Mutating a nanobody against a cyanobacterial peptidase A2 domain protein

The target is a peptidase A2 domain-containing protein from Cyanophyceae.

Target sequence: MPPNATTRQQNGLPYLPITLRYQGQSVTVNGLLDTGAAINVLPYSLGQQLGLNWENKAPISQLAGNLAAFESRGVRLTGIVELFPACRLALAWTRNESVPLILGQVNFFQIFQVCFDGADQFFTLQPKF

Starting nanobody (VHH) sequence: QVQLVETGGGSVQAGDSLTLSCAASERIDNVLYMGWYRQVPGKEREPVAALKLDIGKANYADSVEGRFTISRDNAKNTMYLRMSSLKPEDTAVYYCAADYIRGDDDLYNYWGQGTQVTVSS

This is the structural model for those sequences.
């Protein structure tokens, strides 16, 4: 077993338990690891729960796929995954409430090396130094 | 600038106990995370124990669960790793780490220099 965090996939999907923190507010949710997502995506209701203020955030104009129809704002949050040190996440906070928390190329996969094992339905994480 | 210093490493026999200490050079408020990693030469650094101060929870790697205990002295800038029932496979350099927030919600990560633990059979 490699010396890293191992998580079982849920219904064939790689959901990662992660705690998000903003200015003293925290929420623990499952984030979908999505190598096809260009950026991390934060659903509107989670941002509200963390106390983010929509009017005070800069719009993001470059989303793709099913997110392009919805307005988004750039936000930064602290992410805490299991045993690893806290990390800084950049996310598109979106009005689209039908998407999960999405962990994508910029910047989750820049922080963590992720290995997927489709045969045994798990994935492993290791922070990059 | 915050510095972390590990102490308490050494050579022991299988079954023995050791306690590692990690002292910060100054008082740190708003600490989110304190933890221990270890590294065997030629292998990647692996997590051992973590104390998530924002939610008050301690977590352990499966290989040390039930044998190691992480704790913090609230009156001092010191974190501890109490290691009992030590095994030869626990031989490694042990590093402490801390995350804290300063100023405008800026996150800082600090690592210590490491302390050697050697467990002989």
């Amino acid at each position: 077993m490699p010396p890293n965090a191992t998580t079982r996939q849920q219904n064939g999907l790689p959901y990662l338990p992660i705690t998000l923190r903003y200015q003293g507010q925290s929420v623990t949710v499952n984030g979908l690891l999505d190598t096809g997502a260009a950026i991390n995506v934060l659903p509107y209701s989670l941002g509200q729960q963390l106390g983010l203020n929509w009017e005070n955030k800069a719009p993001i104009s470059q989303l793709a796929g099913n997110l392009a129809a919805f307005e988004s704002r750039g936000v930064r949050l602290t992410g805490i995954v299991e045993l690893f040190p806290a990390c800084r996440l950049a996310l598109a906070w979106t009005r689209n409430e039908s998407v999960p928390l999405i962990l994508g190329q910029v910047n989750f996969f820049q922080i963590f090396q992720v290995c997927f094992d489709g045969a045994d339905q798990f994935f492993t994480l290791q922070p990059k130094f | 600038q915050v510095q972390l210093v590990e102490t308490g490493g050494g050579s022991v026999q299988a079954g023995d106990s050791l306690t590692l200490s990690c002292a910060a050079s100054e008082r740190i408020d708003n600490v989110l995370y304190m933890g221990w990693y270890r590294q065997v030469p030629g292998k990647e650094r692996e997590p051992v124990a973590a104390l998530k101060l924002d939610i008050g929870k301690a977590n352990y790697a499966d290989s040390v669960e039930g044998r190691f205990t992480i704790s913090r002295d609230n009156a001092k800038n010191t974190m501890y790793l109490r290691m009992s029932s030590l095994k030869p496979e626990d031989t490694a350099v042990y590093y402490c780490a801390a995350d804290y927030i300063r100023g405008d919600d800026d996150l800082y990560n600090y690592w210590g220099q490491g302390t050697q633990v050697t467990v002989s059979s």

Every structure and outcome here is a computed prediction about the interface, not a laboratory measurement.

Q: The nanobody's Leu32, in CDR1, rests against target Arg21. In which direction does p.Leu32Ile shift affinity?

A: Upward, by prediction, and this mutant becomes the current lead. Ile32 still meets Arg21, which now also forms a salt bridge with nanobody Asp54 and touches nanobody Ile101, while framework Arg45 and Trp111 lose target Phe129. Branching closer to the backbone may help settle the loops around the arginine.

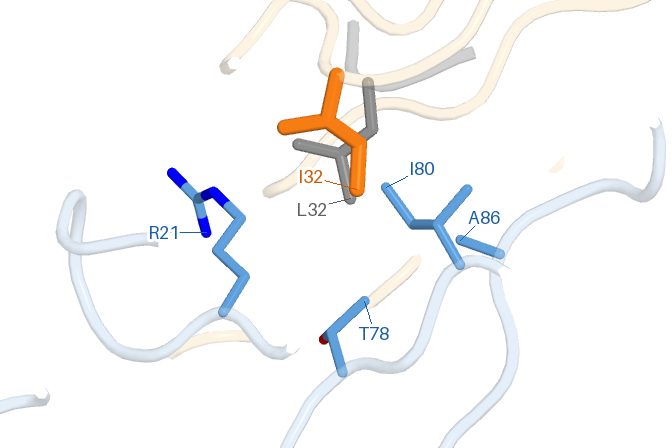
The p.Leu32Ile site, with the old side chain gray, the new one orange, and target Arg21, Thr78, Ile80 and Ala86 blue. Only one of the repeated predictions is pictured each time, with dashes for its possible hydrogen bonds; the description keeps to bonds found in a majority of the models.

Q: Is binding preserved, improved or reduced following p.Ile32Gly, which removes the CDR1 side chain lying against target Arg21?

A: Greatly reduced, the prediction says, and no reliable binding pose emerges. Glycine offers no side chain for packing and probably leaves the loop too flexible.

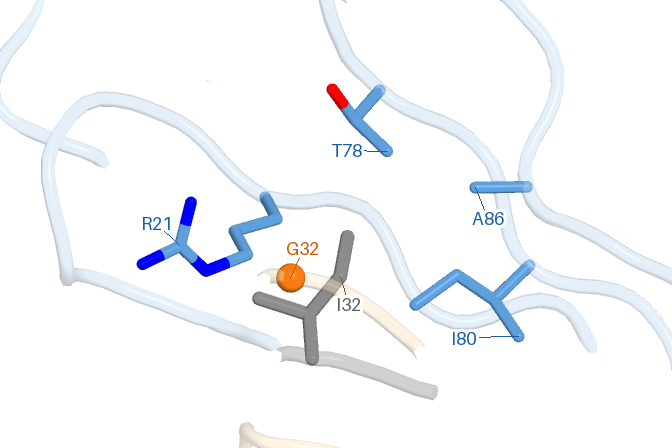
The p.Ile32Gly site beside target Arg21, Thr78, Ile80 and Ala86.

Q: Leu107 in CDR3 lies across target Ala86, Cys87 and Arg88. Is p.Leu107Phe positive, negative or null for affinity?

A: Strongly negative, as modelled. The nanobody cannot be placed with confidence, so there are no new contacts to read. A rigid aromatic ring may be too bulky for the space leucine occupies.

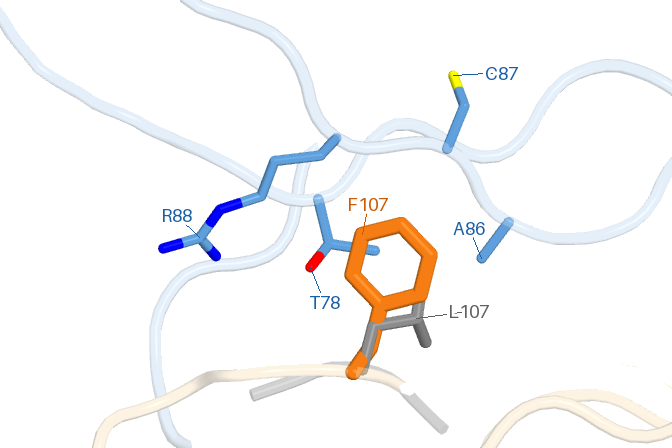
The p.Leu107Phe site with target Thr78, Ala86, Cys87 and Arg88.

Q: Asp99 in CDR3 touches target Pro85 and Ala86 and hydrogen-bonds to the Ala86 backbone. How does p.Asp99Leu look for binding?

A: Very poor: predicted binding deteriorates sharply, with no convincing pose. Leucine's side chain cannot make that hydrogen bond, and it likely presses nonpolar bulk against a backbone group that needs a polar partner.

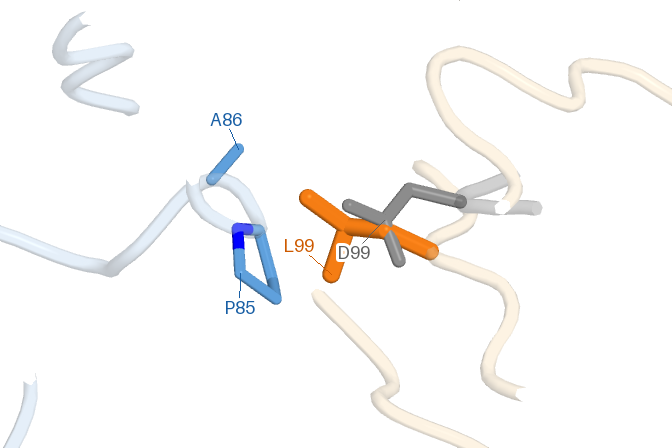
The p.Asp99Leu site next to target Pro85 and Ala86.

Q: Asn109 in CDR3 has no consistent target contact in the current lead. Should I expect p.Asn109Lys to leave binding intact, or change it?

A: Expect a large change for the worse, with no dependable pose. The contacts do not explain this, though a long, positively charged side chain might disturb CDR3 or crowd the nearby target surface.

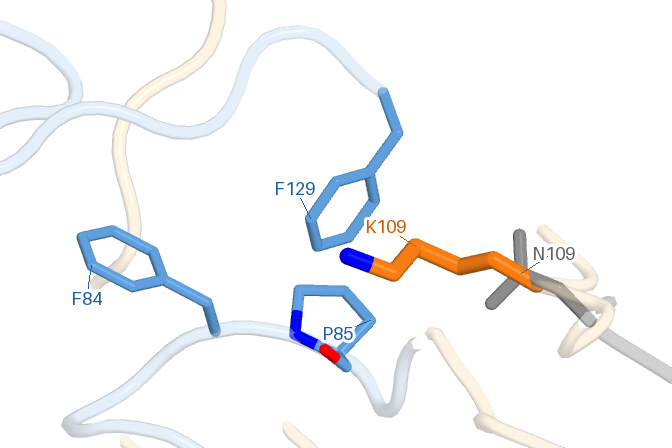
The p.Asn109Lys mutant laid onto the earlier design's pose, near target Phe84, Pro85 and Phe129.

Q: Asn59 in CDR2 sits against target Leu83. Which way does p.Asn59Tyr move affinity?

A: Steeply downward, by prediction. The complex has no trustworthy arrangement. Tyrosine can pack well against leucine in general, but this spot may lack room for its ring.

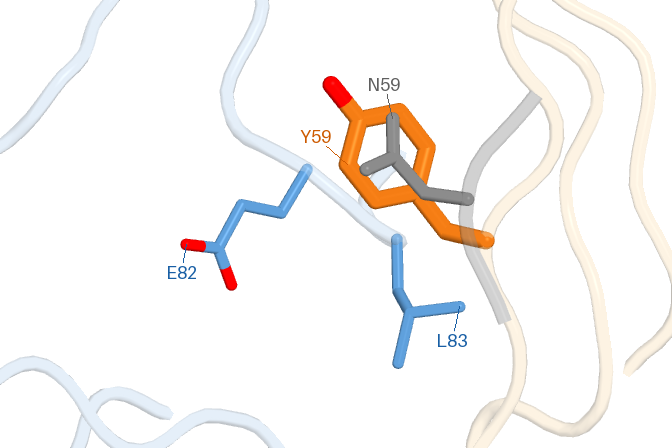
The p.Asn59Tyr site beside target Glu82 and Leu83.

Q: Is binding preserved, improved or reduced following p.Asn109Ser, which puts a smaller polar residue at a CDR3 position with no persistent target contact?

A: Predicted binding is reduced. Ser109 finds no regular partner either, and framework Glu44 loses its hydrogen bond to target Gln126. Local contacts give no clear reason, but with both lysine and serine falling short, asparagine may help shape the loop.

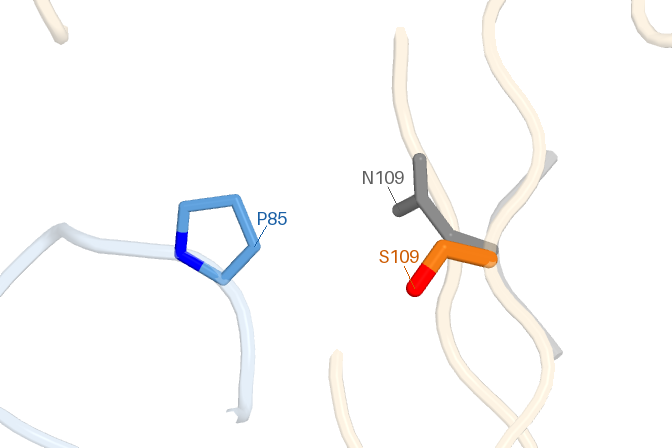
The p.Asn109Ser site near target Pro85.

Q: Tyr33 in CDR1 contacts target Leu83, Phe84 and Pro85 and hydrogen-bonds to the Leu83 backbone. Does p.Tyr33Phe rate as positive, negative or null?

A: Positive for predicted affinity, and the mutation joins Ile32 in the current lead. Phe33 keeps the packing and adds target Ile80. Framework Tyr37 takes over bonding to the Leu83 backbone and, along with nanobody Trp111, touches target Phe129, although framework Glu44 loses its bond to target Gln126. Dropping the hydroxyl probably lets the ring sit better in this hydrophobic patch.

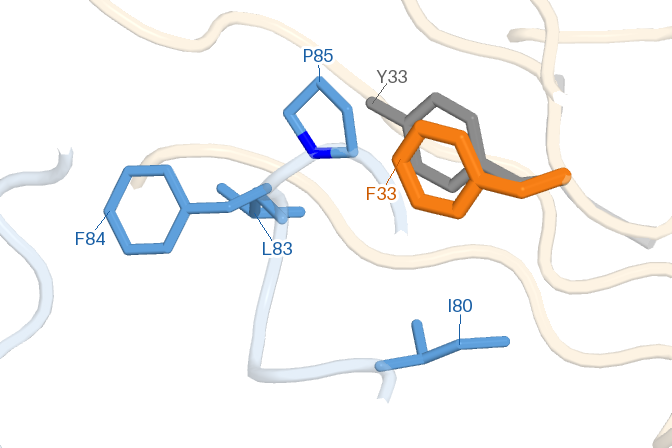
The p.Tyr33Phe site among target Ile80, Leu83, Phe84 and Pro85.

Q: Lys52 in CDR2 lies along target Ile80 and Glu82 and hydrogen-bonds to the Glu82 backbone. How does p.Lys52Gln look for binding?

A: Promising: modelled binding improves, and the current lead takes on Gln52. It stays against Ile80 and hydrogen-bonds to target Thr19. Framework Glu44 regains target Gln126, and framework Arg45 and Glu46 reach target Asn4, while CDR3 Asp105 leaves target Tyr22. The benefit may come mainly from removing a long, charged side chain from beside the hydrophobic Ile80.

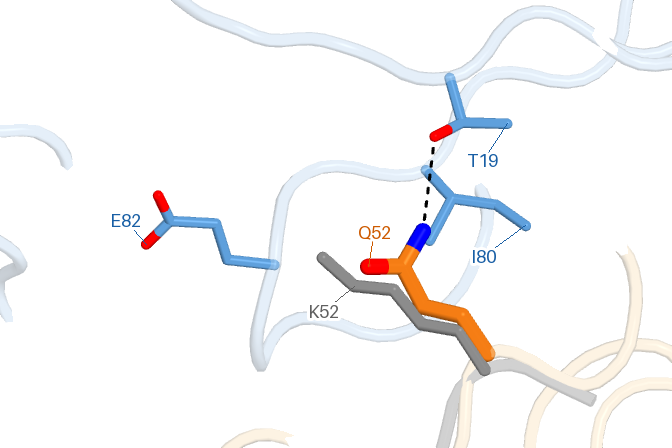
The p.Lys52Gln site with target Thr19, Ile80 and Glu82.

Q: Asp99 in CDR3 now touches target Ala86 and hydrogen-bonds to its backbone. Should I expect p.Asp99Ser to leave binding intact, or change it?

A: Expect a change for the better, and Ser99 is carried into the current lead. Serine keeps both the packing and the bond. In the framework, Tyr37 gains target Pro3, Glu44 replaces Glu46 against target Asn4, Arg45 now bonds to Asn4 backbone to backbone, and Pro47 loses target Phe84. A small neutral hydroxyl plausibly satisfies the Ala86 backbone without the cost of burying a charge.

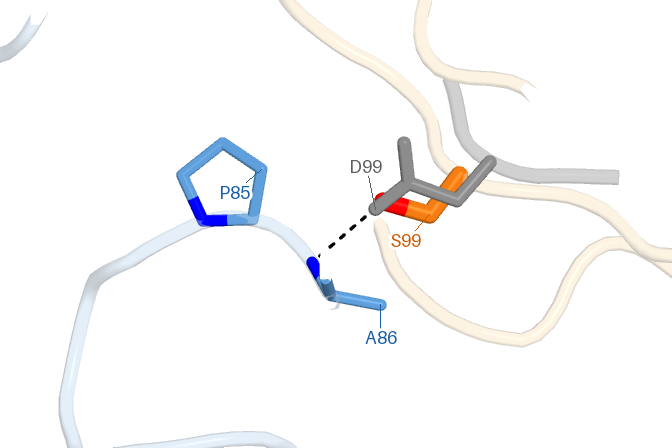
The p.Asp99Ser site next to target Pro85 and Ala86.

Q: Ile32 in CDR1 leans on target Arg21. In which direction does p.Ile32Val shift affinity?

A: Neither; predicted affinity is about the same, so the current lead keeps isoleucine. Val32 touches target Arg21 and Ile80. Both side chains branch at the beta carbon, which suggests that shape matters more here than an extra carbon.

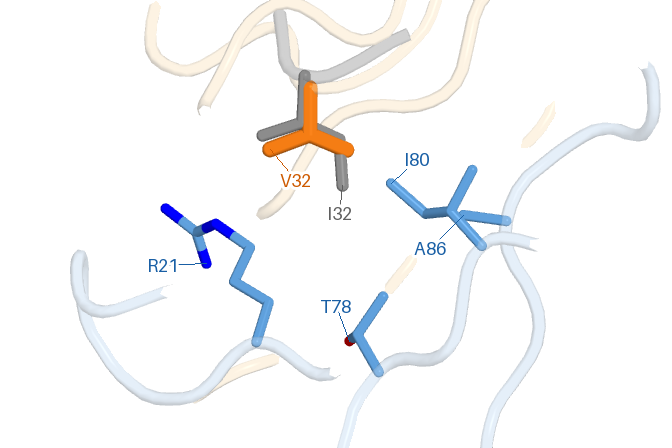
The p.Ile32Val site beside target Arg21, Thr78, Ile80 and Ala86.

Q: Gln52 in CDR2 hydrogen-bonds to target Thr19 and touches target Ile80. Is binding preserved, improved or reduced following p.Gln52Leu?

A: Roughly preserved in the prediction, and Gln52 stays. Leu52 keeps the Ile80 contact without the Thr19 bond, and nanobody Asp54 loses its hydrogen bond to target Ser26. Those bonds appear dispensable as long as an uncharged side chain covers Ile80.

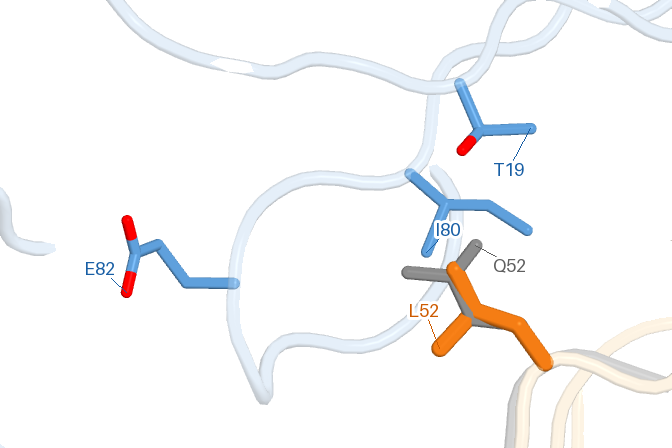
The p.Gln52Leu site with target Thr19, Ile80 and Glu82.

Q: Phe33 in CDR1 nestles among target Ile80, Leu83, Phe84 and Pro85. Is p.Phe33Ile positive, negative or null for affinity?

A: Negative, as computed. Ile33 reaches only Pro85. Nanobody Ile32, Glu44 and Pro47 pick up contacts elsewhere, but framework Tyr37 loses target Pro3 and framework Arg45 loses its backbone pairing with target Asn4. Being hydrophobic seems insufficient here, since spanning the patch probably takes a broad ring.

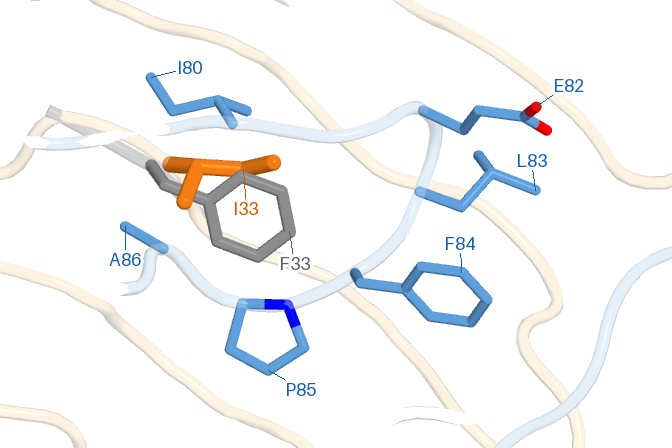
The p.Phe33Ile site among target Ile80, Glu82, Leu83, Phe84, Pro85 and Ala86.

Q: How does p.Gln52Asn look for binding, given that it shortens the CDR2 amide touching target Thr19 and Ile80?

A: Unremarkable, with predicted binding essentially unchanged and the current lead retained. Asn52 keeps the Thr19 hydrogen bond and the Ile80 contact, while nanobody Asp54 touches target Ser26 instead of bonding to it. Glutamine, leucine and asparagine perform alike, supporting the idea that losing lysine is what counts.

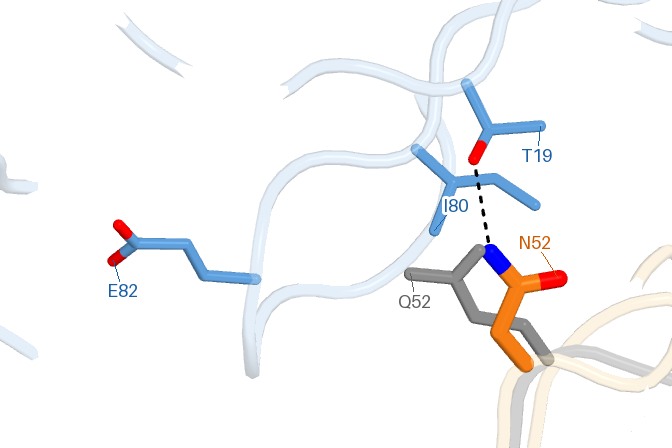
The p.Gln52Asn site with target Thr19, Ile80 and Glu82.

Q: Ile101 in CDR3 only grazes target Arg21 and Thr78. Should I expect p.Ile101Asn to leave binding intact, or change it?

A: Expect it to stay about the same, so Ile101 remains. Asn101 does hydrogen-bond to Arg21, but that bond may simply replace ones both partners would otherwise make with water.

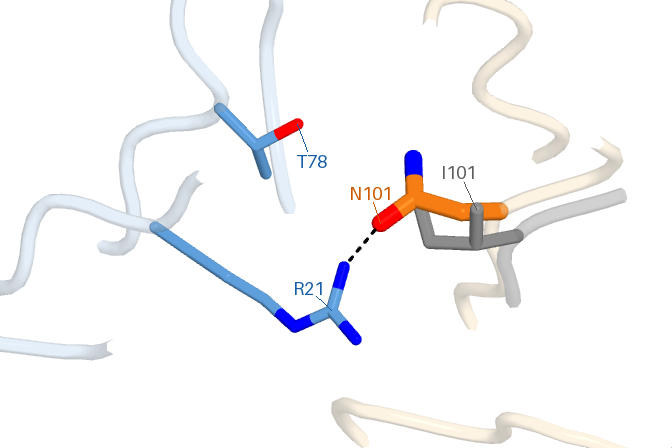
The p.Ile101Asn site near target Arg21 and Thr78.

Q: Ser99 in CDR3 sits against target Ala86 and hydrogen-bonds to its backbone. Which way does p.Ser99Ile move affinity?

A: Far downward, by prediction. Ile99 touches target Pro85 and Ala86, but the Ala86 backbone loses its hydrogen bonds to both this position and nanobody Asn109. New packing elsewhere, on target Asn4 and Arg21, does not compensate. As with leucine here, nonpolar bulk likely shuts polar partners away from the backbone.

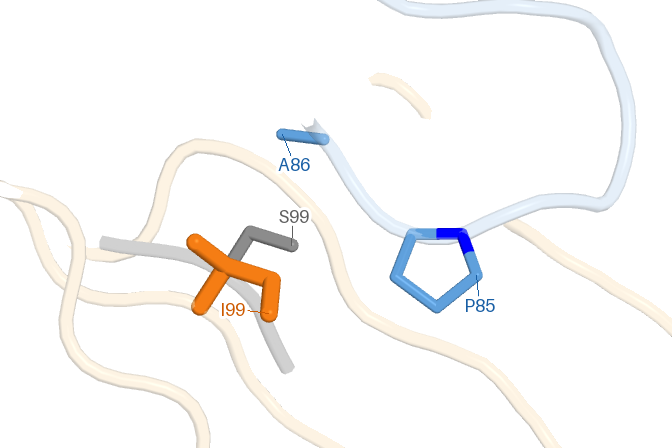
The p.Ser99Ile site next to target Pro85 and Ala86.

Q: Asp105 in CDR3 forms a salt bridge with target Arg21, and its backbone hydrogen-bonds to target Arg88. Is binding preserved, improved or reduced following p.Asp105Trp?

A: Predicted binding is greatly reduced. The nanobody shifts position, with Trp105 landing on target Ile60 and Leu91, and framework Tyr37 and Arg45 lose their links to target Pro3 and Asn4. Trading a small acid for a large neutral ring probably removes a charge pairing that anchors the pose.

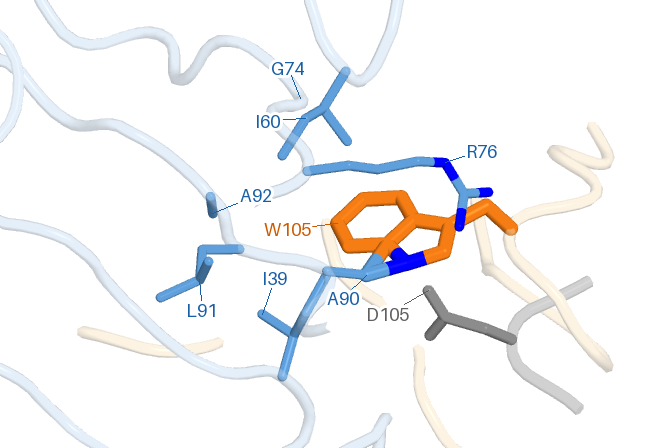
The p.Asp105Trp site with the old binder laid onto the new pose, among target residues including Ile60, Arg76 and Leu91.

Q: Back in CDR1, where Ile32 rests on target Arg21, does p.Ile32Pro rate as positive, negative or null?

A: Strongly negative for predicted affinity, and no credible pose results. Proline restricts the backbone and removes its amide hydrogen, which may distort the loop that also carries Phe33.

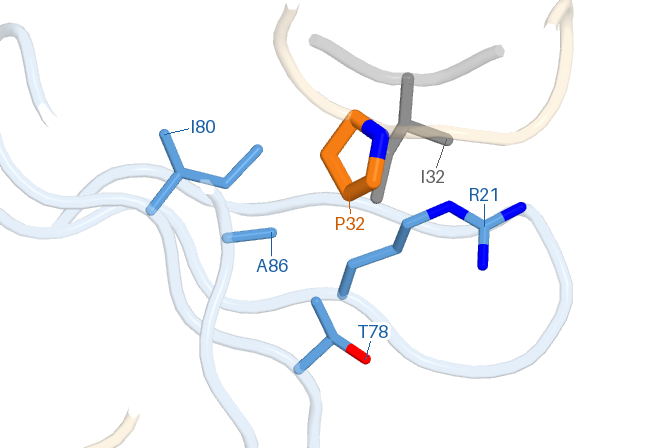
The p.Ile32Pro mutant laid onto the earlier design's pose, beside target Arg21, Thr78, Ile80 and Ala86.

The best design overall combines p.Leu32Ile, p.Tyr33Phe, p.Lys52Gln and p.Asp99Ser. It is predicted to bind far better than the starting nanobody, and its interface is modelled with confidence.

Final sequence: QVQLVETGGGSVQAGDSLTLSCAASERIDNVIFMGWYRQVPGKEREPVAALQLDIGKANYADSVEGRFTISRDNAKNTMYLRMSSLKPEDTAVYYCAASYIRGDDDLYNYWGQGTQVTVSS

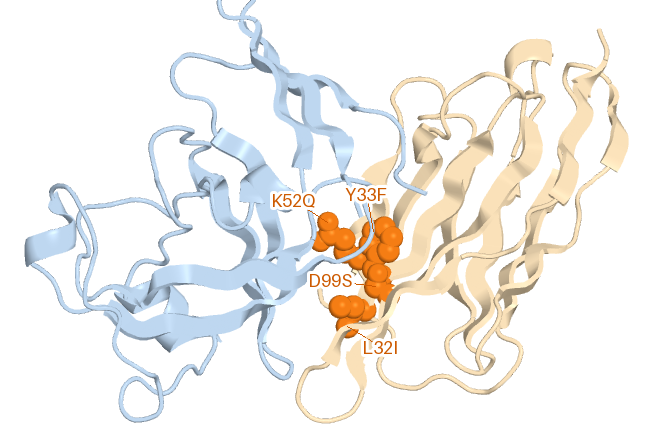
The whole final complex, with the target pale blue, the nanobody pale orange, and side chains that differ from the start shown as orange spheres.

The predictions favor a binder that covers the target's hydrophobic patch of Ile80, Leu83, Phe84 and Pro85 while giving the neighboring backbone polar partners. Of the residues tried at nanobody position 33, phenylalanine covers it best, with framework Tyr37 bonding to the Leu83 backbone. Position 99 does best with small, neutral, polar serine, which joins nanobody Asn109 in bonding to the backbone of target Ala86 in the final design.

Around target Arg21, the predictions favor a beta-branched isoleucine or valine at nanobody position 32 and aspartate at 105, with nanobody Asp54 also forming a salt bridge. The binder's Leu107, Asn59 and Asn109 are worth keeping. There is more freedom at position 52, where uncharged glutamine, asparagine and leucine all serve, and at 101, which accepts isoleucine or asparagine.

The binder choices to avoid, on these predictions, are glycine or proline at 32, isoleucine at 33, lysine at 52, leucine or isoleucine at 99, lysine or serine at 109, and the large aromatic replacements tried at 59, 105 and 107.